User: The target is a flavodoxin-like fold domain-containing protein from Gammaproteobacteria.

Target sequence: MRNVLILNGNPKQQSLCHTISNTYQSGLTPVHNIRRLDLESMAFDPDLSGGYDSSKTLEPSLLEFQKMLLWADHITIVSPIWWGGIPAKLKGLMDRSLLPGFAFKYESGNPNVIPLLEGKTSQLILTMDAPEEYAQVQADPVLAQLNQFTLQFCGIECLEPVFLCSASFVDNDKIVDWQANVRELASRMV

Starting minibinder: SRLLSEEEIEELESYFEKFEFDSEQQNIAYLLIVMLEDDEEGLERFKEILKSGDKDALKDFFQEVAEDEDFPFNAEILKDIFGF

Expert: All the structures and binding outcomes discussed here are computed rather than measured.

User: Hypothetically, would Tyr30Phe/Glu37Arg/Phe73Val/Asp80Asn make this binder worse or better at binding?

Expert: Far worse, by prediction. In the parent sequence, the best design so far, Glu37 and Asp80 form salt bridges with target Lys67 and Lys105. Removing both acids, and putting arginine near a lysine, may be costly, but the candidate has no reliable pose to check.

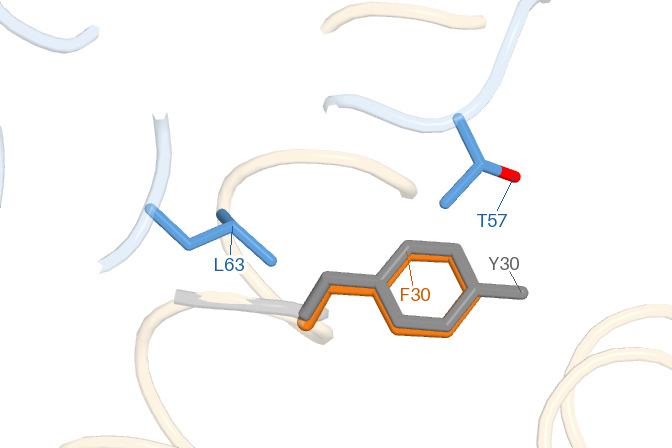
Tyr30Phe is overlaid on the parent pose near Thr57 and Leu63, with the old side chain gray, the new one orange and target residues blue. The close-ups each come from a single predicted structure, whose polar contacts are dashed; the description keeps to bonds found in a majority of the models.

User: Would you keep Tyr30Met/Leu31Phe/Met35Gln or drop it?

Expert: Drop it; predicted binding suffers badly. Binder Leu31 normally sits against target Gln66, Lys67 and Phe102, and Met35 against target Leu70. A bulky ring and a polar amide may fit poorly there, though their placement is uncertain.

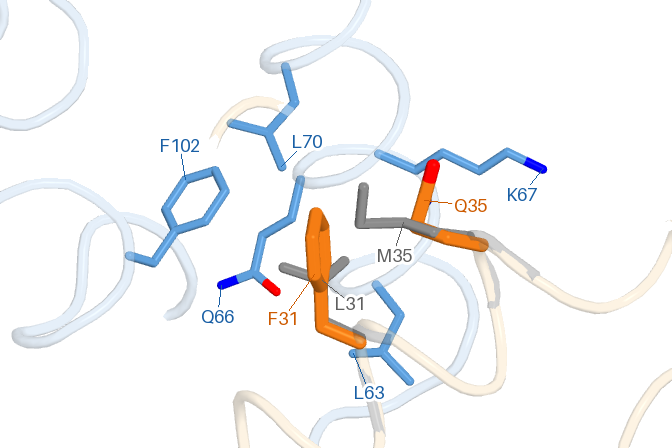
Leu31Phe/Met35Gln is overlaid on the parent pose near target Gln66, Lys67, Leu70 and Phe102.

User: Classify the effect of Gln26Ala/Ile77Val/Asp80Ser on binding as increased, decreased or unchanged.

Expert: About unchanged in the prediction, so the parent sequence stays. Binder position 26 has no steady contact either way. Val77 loses the packing on target Leu116, and Ser80 loses the Lys105 salt bridge. New contacts elsewhere, including hydrogen bonds to target Gly101 and Thr57, may compensate.

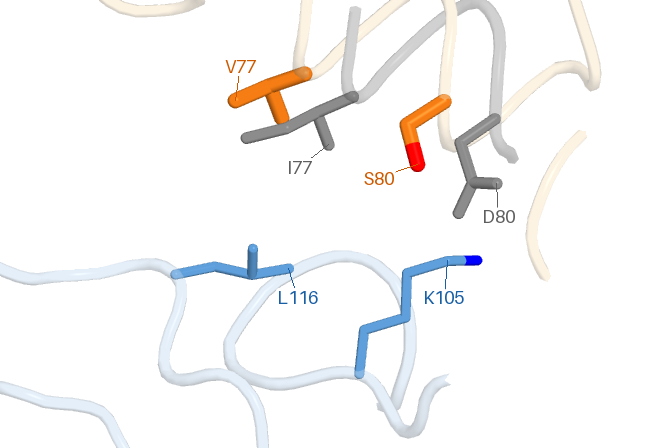
Ile77Val/Asp80Ser is shown with target Lys105 and Leu116.

User: What's the verdict on Ser1Trp/Glu37Tyr/Pro72Phe?

Expert: Unfavourable, with much weaker predicted binding. Large aromatics replace a serine grazing target Glu64, the acid paired with target Lys67, and a proline against target Leu70. No dependable pose emerges, so the missing charge is only one possible cause.

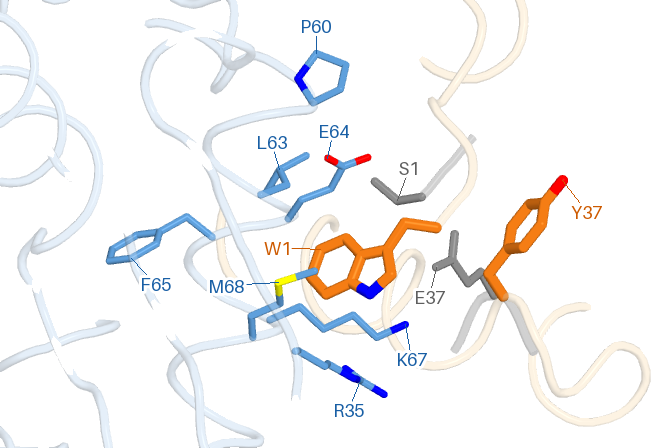
Ser1Trp/Glu37Tyr is shown with target Pro60, Glu64 and Lys67.

User: Would Leu31Gly/Asp38Val/Phe73Asn make binding worse or better?

Expert: Much worse, the model predicts, with no clear docking. Binder Asp38 only brushes target Lys67, but Leu31 packs on target Phe102 and Phe73 on target Leu70. Glycine and asparagine probably strip away useful hydrophobic surface.

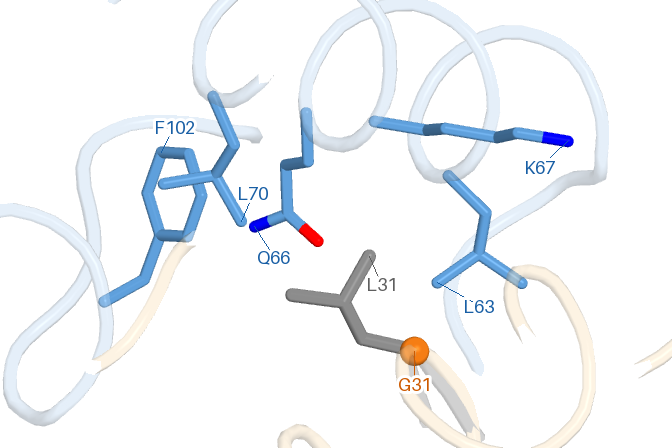
Leu31Gly is overlaid on the parent pose near target Gln66, Lys67 and Phe102.

User: Would you keep or drop Glu13Leu/Val34Ile/Phe73Leu?

Expert: Drop it; computed binding falls sharply. In the parent sequence, Glu13 skims target Thr57, Val34 rests on target Leu63 and Lys67, and Phe73 meets target Leu70. Isoleucine might crowd valine's site, but without a trustworthy pose the contacts don't explain the loss.

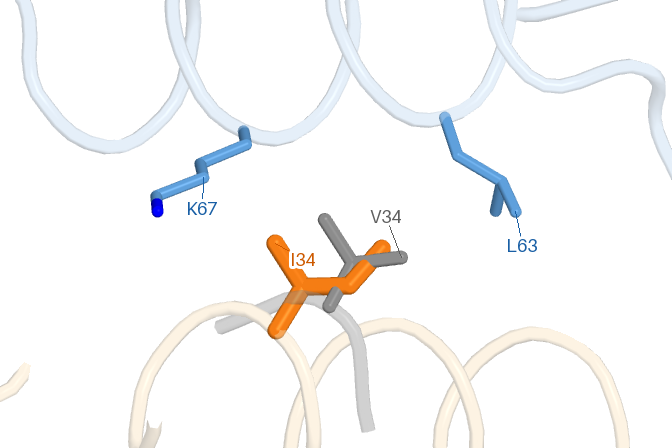
Val34Ile is shown with target Leu63 and Lys67.

User: Is binding increased, decreased or unchanged with Ser23Tyr/Tyr30Ser/Val34Asp?

Expert: Decreased, as modelled. Binder Tyr23 packs on target Tyr52 and Ser54, which serine hardly reaches, and Asp34 forms a salt bridge with target Lys67. However, position 30 gives up packing on target Thr57, and position 34 on Leu63. Placing a charge beside that leucine may cost more than the bridge returns.

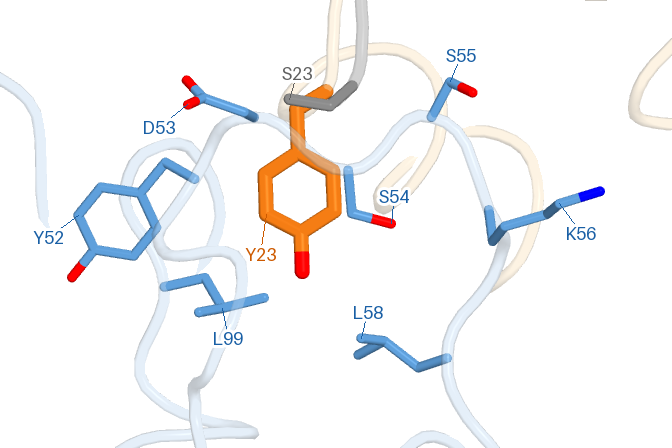
Ser23Tyr is shown with target Tyr52, Ser54 and Ser55.

User: What's the verdict on Leu3Glu/Leu31Ile/Val34Gly/Met35Leu?

Expert: Unfavourable: expected binding is far weaker. All four original side chains pack on the target, at sites including Pro60, Leu63, Leu70 and Phe102. Glycine removes a side chain and may loosen the binder's second helix, but the pose is unresolved and no substitution is isolated.

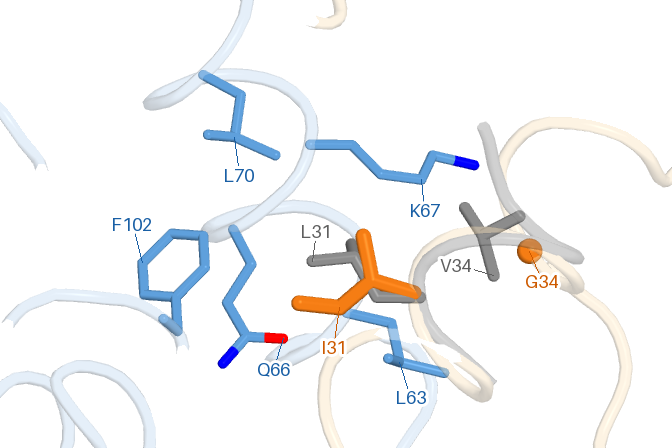
Leu31Ile/Val34Gly is shown with target Leu63, Gln66, Lys67 and Phe102.

User: Hypothetically, would Ile28Leu/Leu31Ile/Pro72Leu/Phe73Met bind worse or better?

Expert: Worse, by prediction, and with no settled pose. Binder Ile28 and Leu31 ordinarily share target Phe102, while Pro72 and Phe73 share target Leu70. Every replacement is hydrophobic, which suggests that side-chain shape also matters.

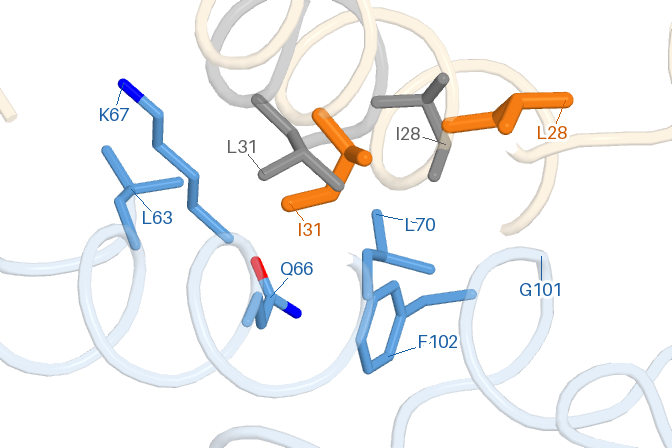
Ile28Leu/Leu31Ile is shown with target Gln66, Gly101 and Phe102.

User: Would you keep Glu24Asn/Leu31Tyr/Glu37Phe or drop it?

Expert: Drop it; modelled binding suffers greatly. This candidate alters Glu24, which lies against target Pro100 and Gly101, enlarges Leu31, and removes the acid facing target Lys67. Crowding and lost charge pairing are plausible, though its position on the target is unclear.

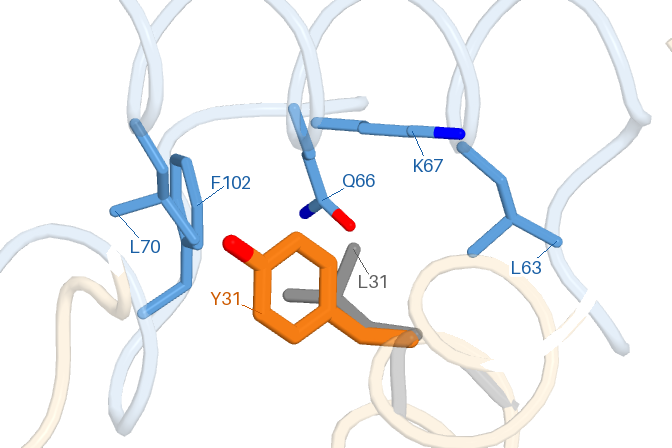
Leu31Tyr is overlaid on the parent pose near target Gln66, Lys67 and Phe102.

User: Classify binding after Glu24Tyr/Asn27His/Leu31Ile/Phe62Leu as increased, decreased or unchanged.

Expert: Greatly decreased in the prediction. Binder Phe62 has no steady target contact, whereas Glu24, Asn27 and Leu31 meet target Pro100, Leu58 and Phe102, respectively. New rings and altered branching may spoil that helix face, but no firm pose supports this.

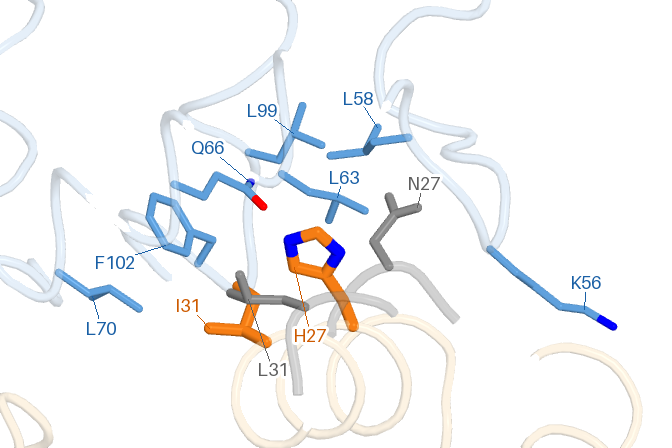
Asn27His/Leu31Ile is shown with target Leu58, Gln66 and Phe102.

User: What's the verdict on Arg2Tyr/Ser23Pro/Met35Leu?

Expert: Favourable: predicted binding improves, and this becomes the parent sequence. Binder Pro23 turns a glancing contact with target Ser54 into packing. Leu35 keeps methionine's contact with target Leu70 and adds Lys67, which binder Leu31 releases. Tyr2 just grazes target Pro60, where arginine has no steady contact. Proline may steady the start of its helix, but the three substitutions share the credit.

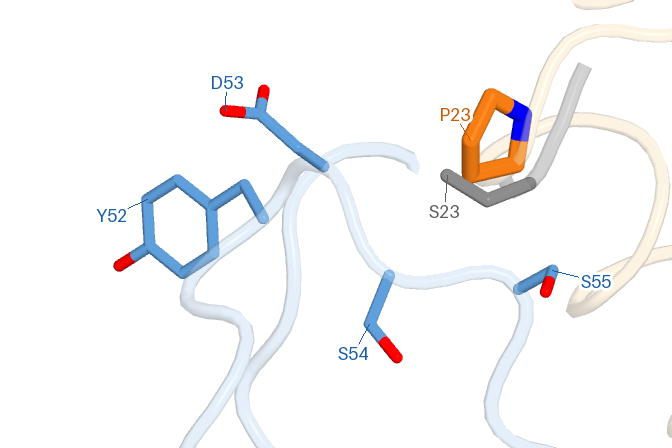
Ser23Pro is shown with target Tyr52, Asp53, Ser54 and Ser55.

User: Would Glu10Lys/Glu13Gln/Phe73Leu make that parent worse or better?

Expert: Better, as computed, so all three carry forward. Binder Leu73 packs on target Leu70, which Phe73 only brushes in this parent. Gln13 preserves glutamate's hydrogen bond to target Thr57, and position 10 still lacks a steady contact. Closer packing may help. Phe73Leu also appears in an earlier rejected candidate, so the accompanying residues seem to matter.

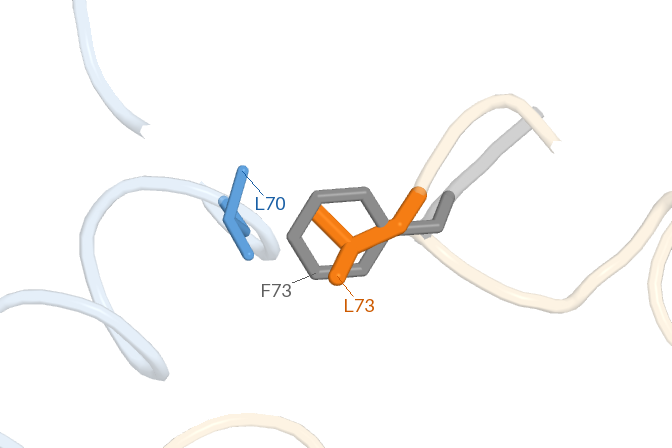
Phe73Leu is shown with target Leu70.

User: Would you keep or drop Tyr30Leu/Ala75Leu/Ile77Asp/Leu78Arg?

Expert: Keep it as the new parent sequence; predicted binding improves. Where binder Leu78 has no steady contact, Arg78 hydrogen-bonds to the backbone of target Gly101, Phe102 and Leu116, and packs on Leu116. Its long reach and hydrogen-bond donors suit exposed loop carbonyls.

Binder Asp77 trades packing on target Lys105 and Leu116 for a backbone hydrogen bond to Lys105. Leu30 retains target Leu63 but loses Thr57, which binder Ile9 picks up, and position 75 stays off the interface. Arginine is a plausible contributor, though it is never tried alone.

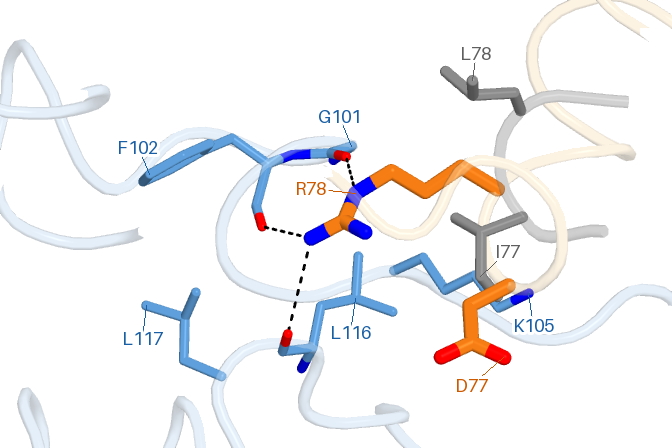
Ile77Asp/Leu78Arg is shown with target Gly101, Phe102, Lys105 and Leu116.

User: Classify the effect of Leu3Ile/Leu32Met/Glu69Pro on binding as increased, decreased or unchanged.

Expert: Essentially unchanged, by prediction, so the parent sequence stays. Binder Ile3 packs on target Pro60, which Leu3 no longer steadily touches, with no evident benefit. Positions 32 and 69 make no lasting contact before or after.

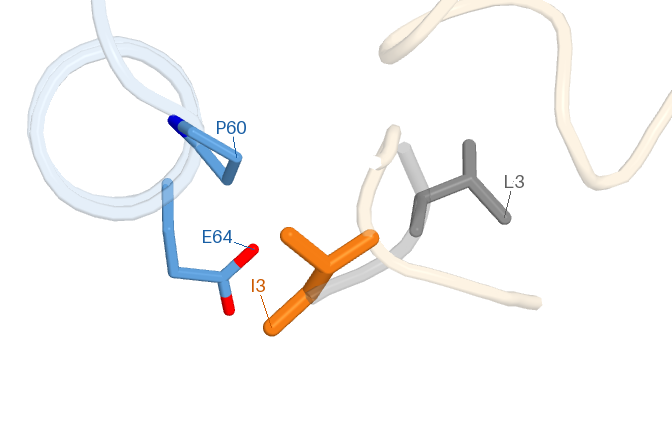
Leu3Ile is shown with target Pro60 and Glu64.

User: Which design is best overall?

Expert: The one combining Arg2Tyr/Ser23Pro/Met35Leu, Glu10Lys/Glu13Gln/Phe73Leu and Tyr30Leu/Ala75Leu/Ile77Asp/Leu78Arg. It is predicted to bind far better than the start, with a confidently modelled interface.

Final sequence: SYLLSEEEIKELQSYFEKFEFDPEQQNIALLLIVLLEDDEEGLERFKEILKSGDKDALKDFFQEVAEDEDFPLNLEDRKDIFGF

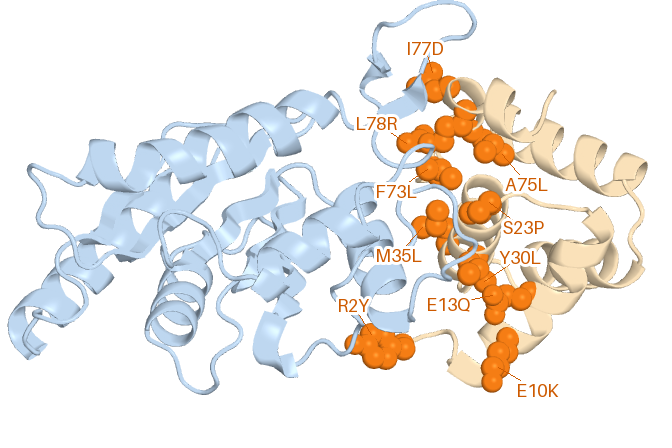
The final complex shows the target in pale blue and the binder in pale orange, with changed side chains as orange spheres.

User: What does this target want from a binder?

Expert: The predictions favour an aliphatic face on the binder's second helix: Ile28 and Leu31 against target Phe102, Leu30 and Val34 against target Leu63, and Leu35, joined by loop residue Leu73, against target Leu70. Nearby, binder Pro23, Glu24 and Asn27 pack on the target's loops.

Around that core, they favour polar partners: an acid at binder position 37 for target Lys67, a hydrogen-bonding side chain at 13 for target Thr57, and Asp77 with Arg78 for target Lys105 and the backbone of Gly101, Phe102 and Leu116.

They argue against replacing binder Leu31, Val34 or Glu37, since every candidate that does so has weaker predicted binding, even when the change is leucine to isoleucine. Because the substitutions always come in groups, each of these preferences remains an inference.